Nanobody variants against a Sporosarcina STAS domain-containing protein

Target, a STAS domain-containing protein from Sporosarcina: MNQIKEIEQLKATIAKYEEIISETSVPIITSIIDNTILLPIVGYIDKERMERIRTKVLEYAGEHRNTEAAVFDFSSIRLSDEEGLEMLTLELQLMQSELQLMGIRPIMVGFTPPFVRQMVSSGVSSEVESYANFKAALQTLMGEKGLSFSKD

Starting nanobody, numbered sequentially along the chain: QVQLQESGGGLVQAGGSLRLSCTTSGFTSSIIILSWFRQAPGEEREFVGAIRLKTGNTYYADSVKGRFTISRDNAKNTFYLQMNSLKTEDTAVYYCAALSLGLKDFADKDYYQYWGQGTQVTVSS

All structures and effects on binding described here were computed predictions, and none was measured in a laboratory.

Design 1. Ser100Thr replaced a CDR3 serine that lay against target Val120 and Ser125 and shared a backbone hydrogen bond with Ser126. The substitution seemed not to matter for predicted binding, so the starting sequence remained the parent, meaning the best design so far. Threonine hydrogen-bonded to the backbone of target Val124 but left Val120, and binder Arg52 lost its salt bridge to target Glu127. The gain and losses may have cancelled.

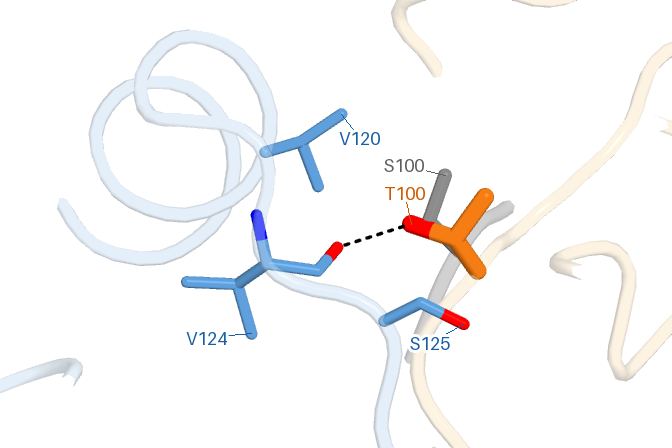
Ser100Thr, with the old side chain in gray, the new one in orange, and target Val120, Val124 and Ser125 in blue. Here and below, any dashes link polar atoms that lie close in one sampled model; the discussion ignores those that don't recur across predictions.

Design 2. Ser100Gln put a longer polar side chain at the same site, beside target Val120, Ser125 and Ser126. Once it was introduced, the nanobody became a tighter binder in the prediction, and this design was carried forward as the parent. Glutamine kept the serine's contacts, while neighboring binder Leu101 now reached target Phe111. The longer side chain may have helped seat the loop, although its own contacts did not explain the gain.

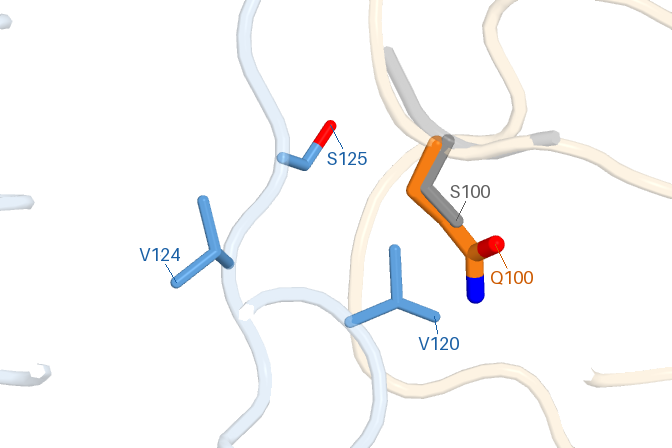
Ser100Gln beside target Val120, Val124 and Ser125.

Design 3. Gln100Phe exchanged that glutamine, which rested on target Val120 and Ser125, for an aromatic residue. The variant was predicted to behave as a binder equivalent to the parent, and Gln100 stayed. Phenylalanine kept the same contacts, binder Ser29 gained a hydrogen bond to the backbone of target Gly123, and binder Gln113 met target Val120. Taken with serine and threonine, this suggested that size mattered more than polarity here.

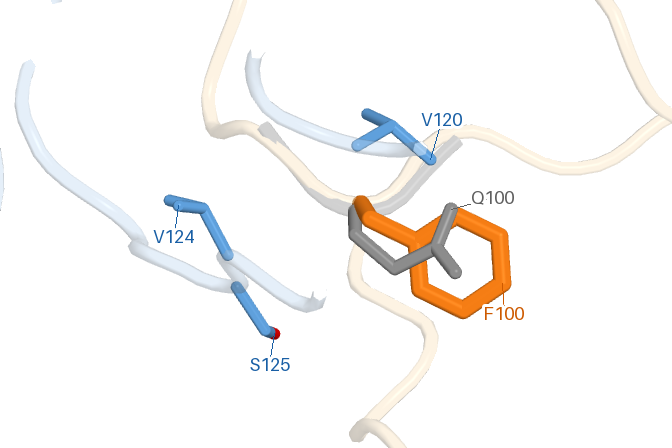
Gln100Phe beside target Val120, Val124 and Ser125.

Design 4. Asp110Glu lengthened an acidic CDR3 residue that touched target Pro113 and hydrogen-bonded through its backbone to target Arg117. Relative to the parent, predicted affinity was neither raised nor lowered, and Asp110 was retained. Glutamate preserved those contacts and added a salt bridge to Arg117. The cost of desolvating the charges and ordering a longer side chain may have offset the attraction.

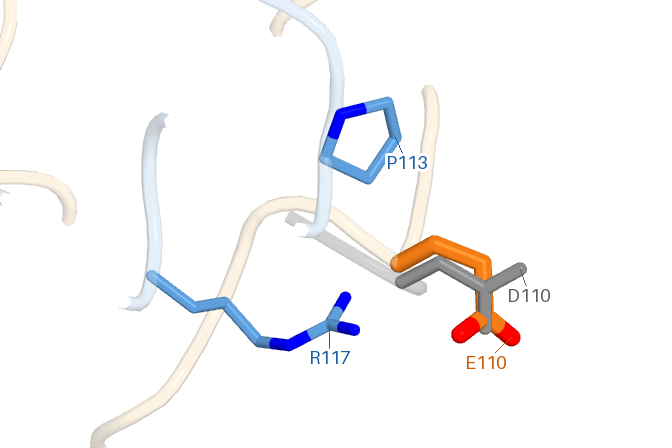
Asp110Glu with target Pro113 and Arg117.

Design 5. Tyr114Arg replaced a CDR3 ring that leaned on target Val120. Computed affinity stood below that of the parent, and the substitution was dropped. Arginine found no lasting contact with the target, probably because a flexible, charged side chain covered the nonpolar valine poorly.

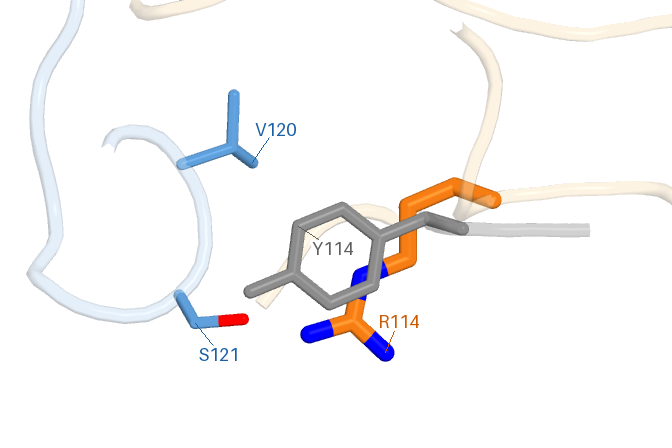
Tyr114Arg with target Val120 and Ser121.

Design 6. Ile32Asn + Tyr111Val altered two loops. In CDR1, Ile32 had lain against target Ser126 and Glu127. In CDR3, Tyr111 had nestled among target Phe111, Thr112, Pro113 and Val116 and hydrogen-bonded to the Phe111 backbone. The sequence containing both was predicted to bind far more loosely and was set aside. It could not be placed reliably on the target, so new contacts were unknown. Both substitutions removed nonpolar surface, a plausible cause, but their effects could not be separated.

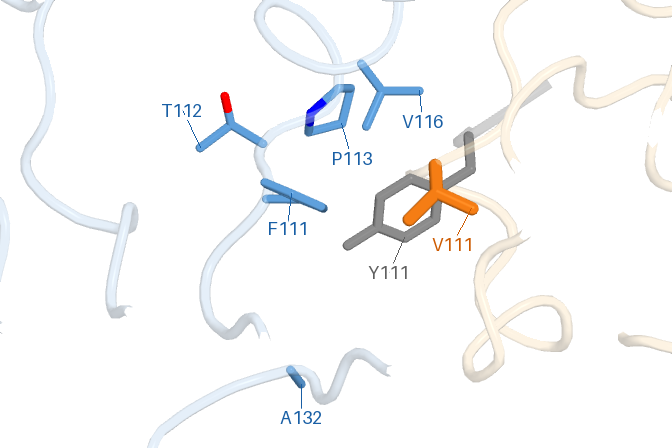
Tyr111Val with target Phe111, Thr112, Pro113, Val116 and Ala132.

Design 7. Tyr111Gln changed only the tyrosine that contacted target Phe111, Thr112, Pro113 and Val116. It seemed to hurt predicted binding severely, and the parent was kept. No dependable binding arrangement emerged. Glutamine can donate a hydrogen bond, but presumably lacked the ring's reach and broad packing face.

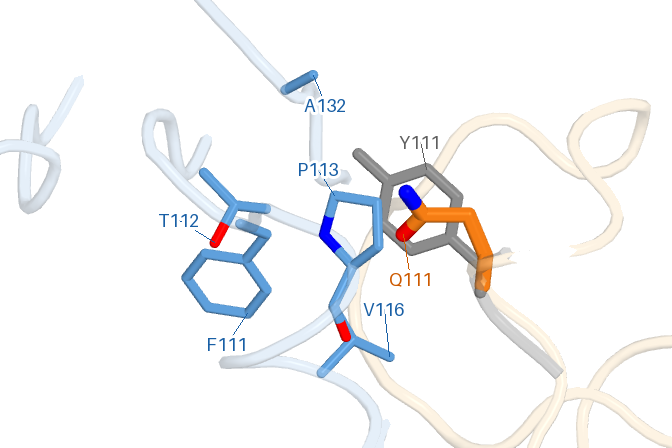
Tyr111Gln laid onto the parent's pose, with target Phe111, Thr112, Pro113, Val116 and Ala132.

Design 8. Lys54Val + Tyr111Met replaced a CDR2 lysine lying against target Glu127, along with the tyrosine bonded to the backbone of target Phe111. With these introduced, the nanobody became a much weaker binder in the prediction, and neither was kept. Its position on the target was too uncertain to assign contacts. Given the preceding designs, loss of the tyrosine was the likelier cause, though this pair alone could not establish that.

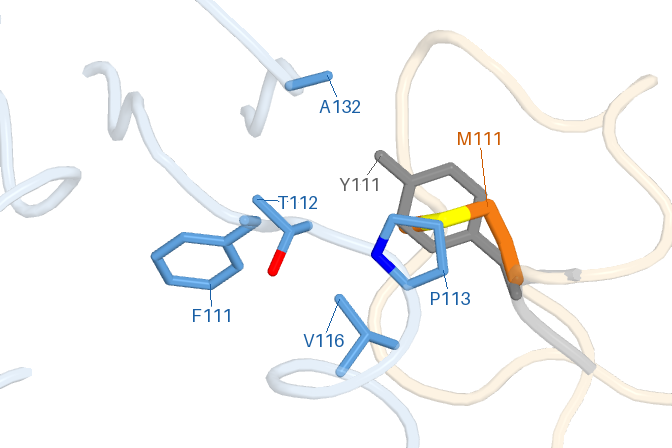
Tyr111Met laid onto the parent's pose, with target Phe111, Thr112, Pro113, Val116 and Ala132.

Design 9. Ser30Leu enlarged a CDR1 residue whose backbone hydrogen-bonded to target Ser125. The modelled variant behaved as a compromised binder and was not carried forward. Leucine kept the bond and also pressed against Ser125. Binder Gln100 gained a hydrogen bond to the backbone of target Val124 and binder Gln113 reached target Val120, but binder Leu103 came away from target Ser130. The contacts, mostly gains, did not readily explain the decline.

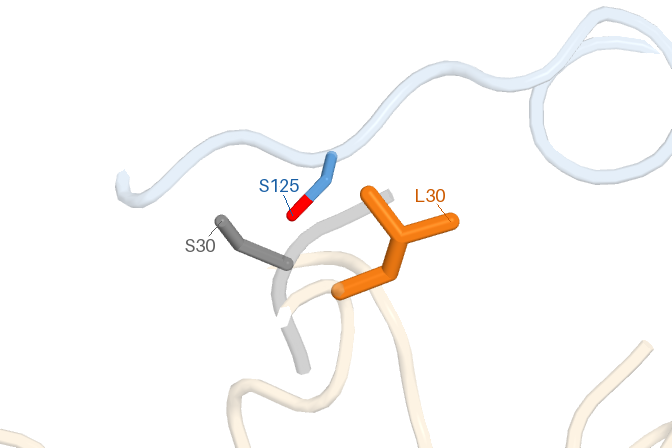
Ser30Leu beside target Ser125.

Design 10. Ile32Ala shortened the CDR1 side chain that rested on target Ser126 and Glu127. Predicted affinity was lowered relative to the parent, which stayed in place. Alanine only grazed Glu127. In CDR3, Leu101 traded target Phe111 for Val124, while Leu103 lost its contact and Lys104 its backbone hydrogen bond with target Ser130. Isoleucine's bulk may therefore have both filled its own site and supported CDR3.

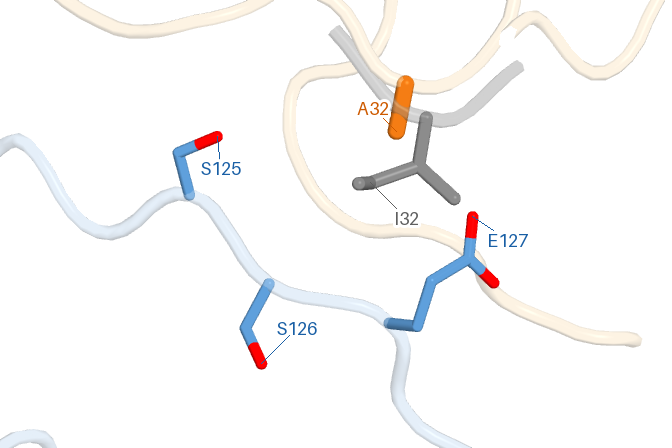
Ile32Ala with target Ser125, Ser126 and Glu127.

Design 11. Tyr111Trp set a larger aromatic group where tyrosine had met target Phe111, Thr112, Pro113 and Val116. Expected affinity stood far below that of the parent, and tyrosine was retained. The prediction did not settle on a trustworthy complex. Aromatic character was apparently insufficient, perhaps because the indole was too wide and could not reproduce the hydroxyl's hydrogen bond.

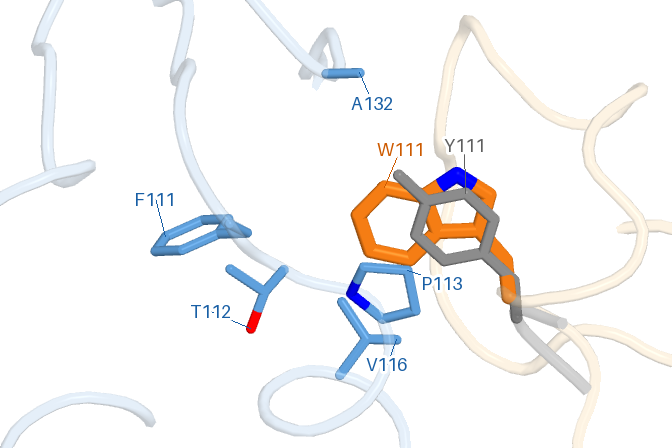
Tyr111Trp with target Phe111, Thr112, Pro113, Val116 and Ala132.

Design 12. Ile32Glu placed an acid at the position touching target Ser126 and Glu127. This sequence bound far more loosely in the prediction and was discarded. Glutamate merely brushed those residues, and binder Gln100 lost contact with target Ser125. Repulsion from Glu127, added to the lost packing, could explain why glutamate fared worse than alanine.

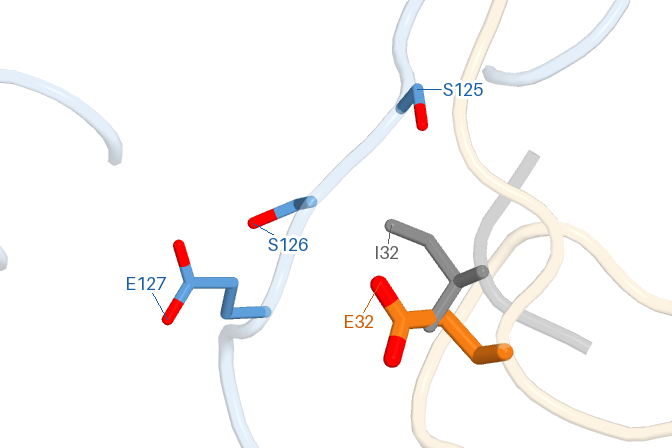
Ile32Glu with target Ser125, Ser126 and Glu127.

Design 13. Tyr111Met, now on its own, replaced the tyrosine seated against target Phe111, Thr112, Pro113 and Val116. It appeared to hurt modelled binding greatly and was not kept. Methionine still touched Thr112, Pro113 and Val116, but neither packed against nor hydrogen-bonded to Phe111. CDR1 contacts also shifted: Ile31 took over from Ile32 at target Ser126 and Glu127, and Ser30 lost its bond to target Ser125. This substitution was thus enough to account for design 8. With valine, glutamine and tryptophan, it suggested that the site required tyrosine's combination of ring and hydroxyl.

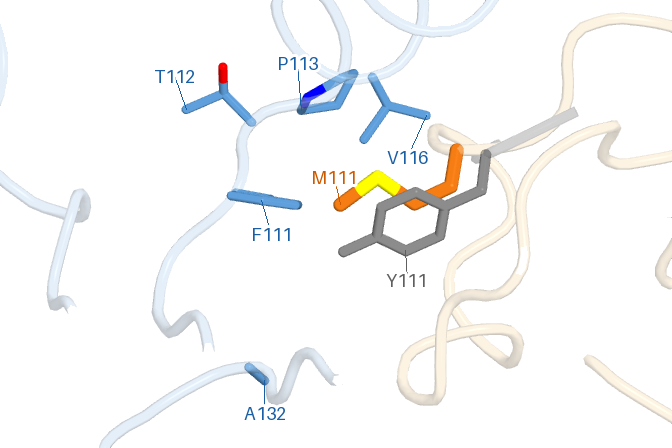
Tyr111Met with target Phe111, Thr112, Pro113, Val116 and Ala132.

Design 14. Gly102Asn added a side chain to a CDR3 residue whose contact had been a backbone hydrogen bond with target Ser126. Once it was introduced, the nanobody was predicted to be a much tighter binder and became the new parent. Asparagine kept that bond, paired backbone to backbone with target Ser130, and lay against Glu127 while hydrogen-bonding to its main chain. Binder Leu103 also reached target Tyr131. Replacing flexible glycine probably steadied CDR3 while satisfying exposed backbone groups in the target loop.

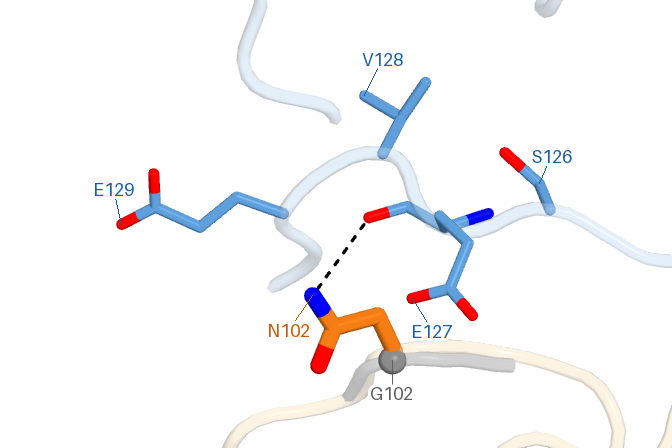
Gly102Asn with target Ser126, Glu127, Val128 and Glu129.

Design 15. Leu101Phe + Gln113Phe brought two rings into CDR3. In the parent, Leu101 touched target Val116, Met119 and Ser126, and Gln113 touched target Arg117 and Val120. The variant behaved as an improved binder in the prediction, and both substitutions were kept. Phe101 held leucine's contacts and extended to target Phe111, Val120, Val124 and Ser125, while Phe113 added target Val116. Binder Lys54 gained a salt bridge to target Glu127, although binder Ser30 and Gln100 lost hydrogen bonds to target Ser125, and Leu103 left target Tyr131. Fuller coverage of the hydrophobic helix face was the likely benefit, but neither substitution could be credited separately.

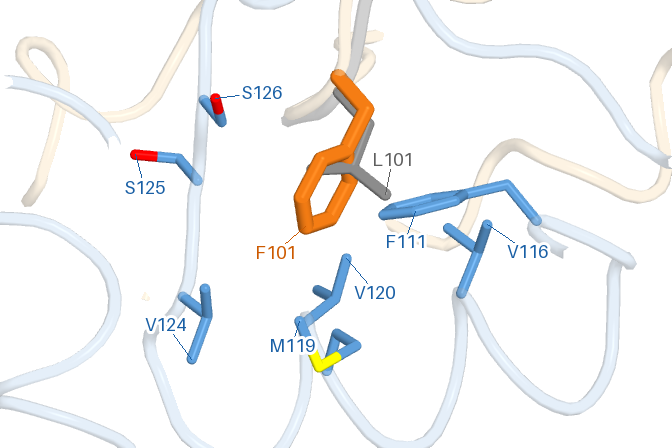
Leu101Phe with target Phe111, Val116, Met119, Val120, Val124, Ser125 and Ser126.

Design 15 was the best overall. It carried Ser100Gln + Leu101Phe + Gly102Asn + Gln113Phe, had a confidently modelled interface, and was predicted to bind far better than the start.

Final sequence: QVQLQESGGGLVQAGGSLRLSCTTSGFTSSIIILSWFRQAPGEEREFVGAIRLKTGNTYYADSVKGRFTISRDNAKNTFYLQMNSLKTEDTAVYYCAALQFNLKDFADKDYYFYWGQGTQVTVSS

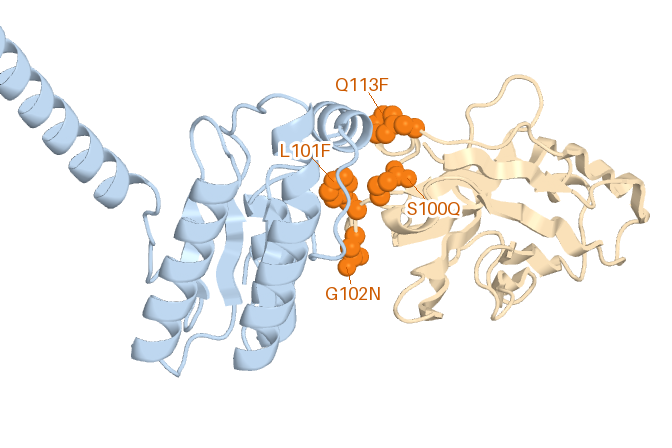
The whole final complex, with the target in pale blue, the binder in pale orange, and side chains that differ from the start as orange spheres.

The predictions favored a binder whose CDR3 covered the target's hydrophobic patch around Val116, Met119 and Val120 and hydrogen-bonded along the target backbone from Ser126 to Ser130. On the binder, the preferred packing came from tyrosine specifically at 111, phenylalanines at 101 and 113 (tested only together), and tyrosine rather than arginine at 114. The backbone pairing ran through positions 100, 102 and 104, with glutamine or phenylalanine favored at 100 and asparagine strongly favored over glycine at 102. Beside target Glu127, binder position 32 did best with bulky, nonpolar isoleucine. The changes to avoid were replacing Tyr111, putting a small or acidic residue at 32, and using leucine at 30, while an added salt bridge at 110 brought no predicted benefit.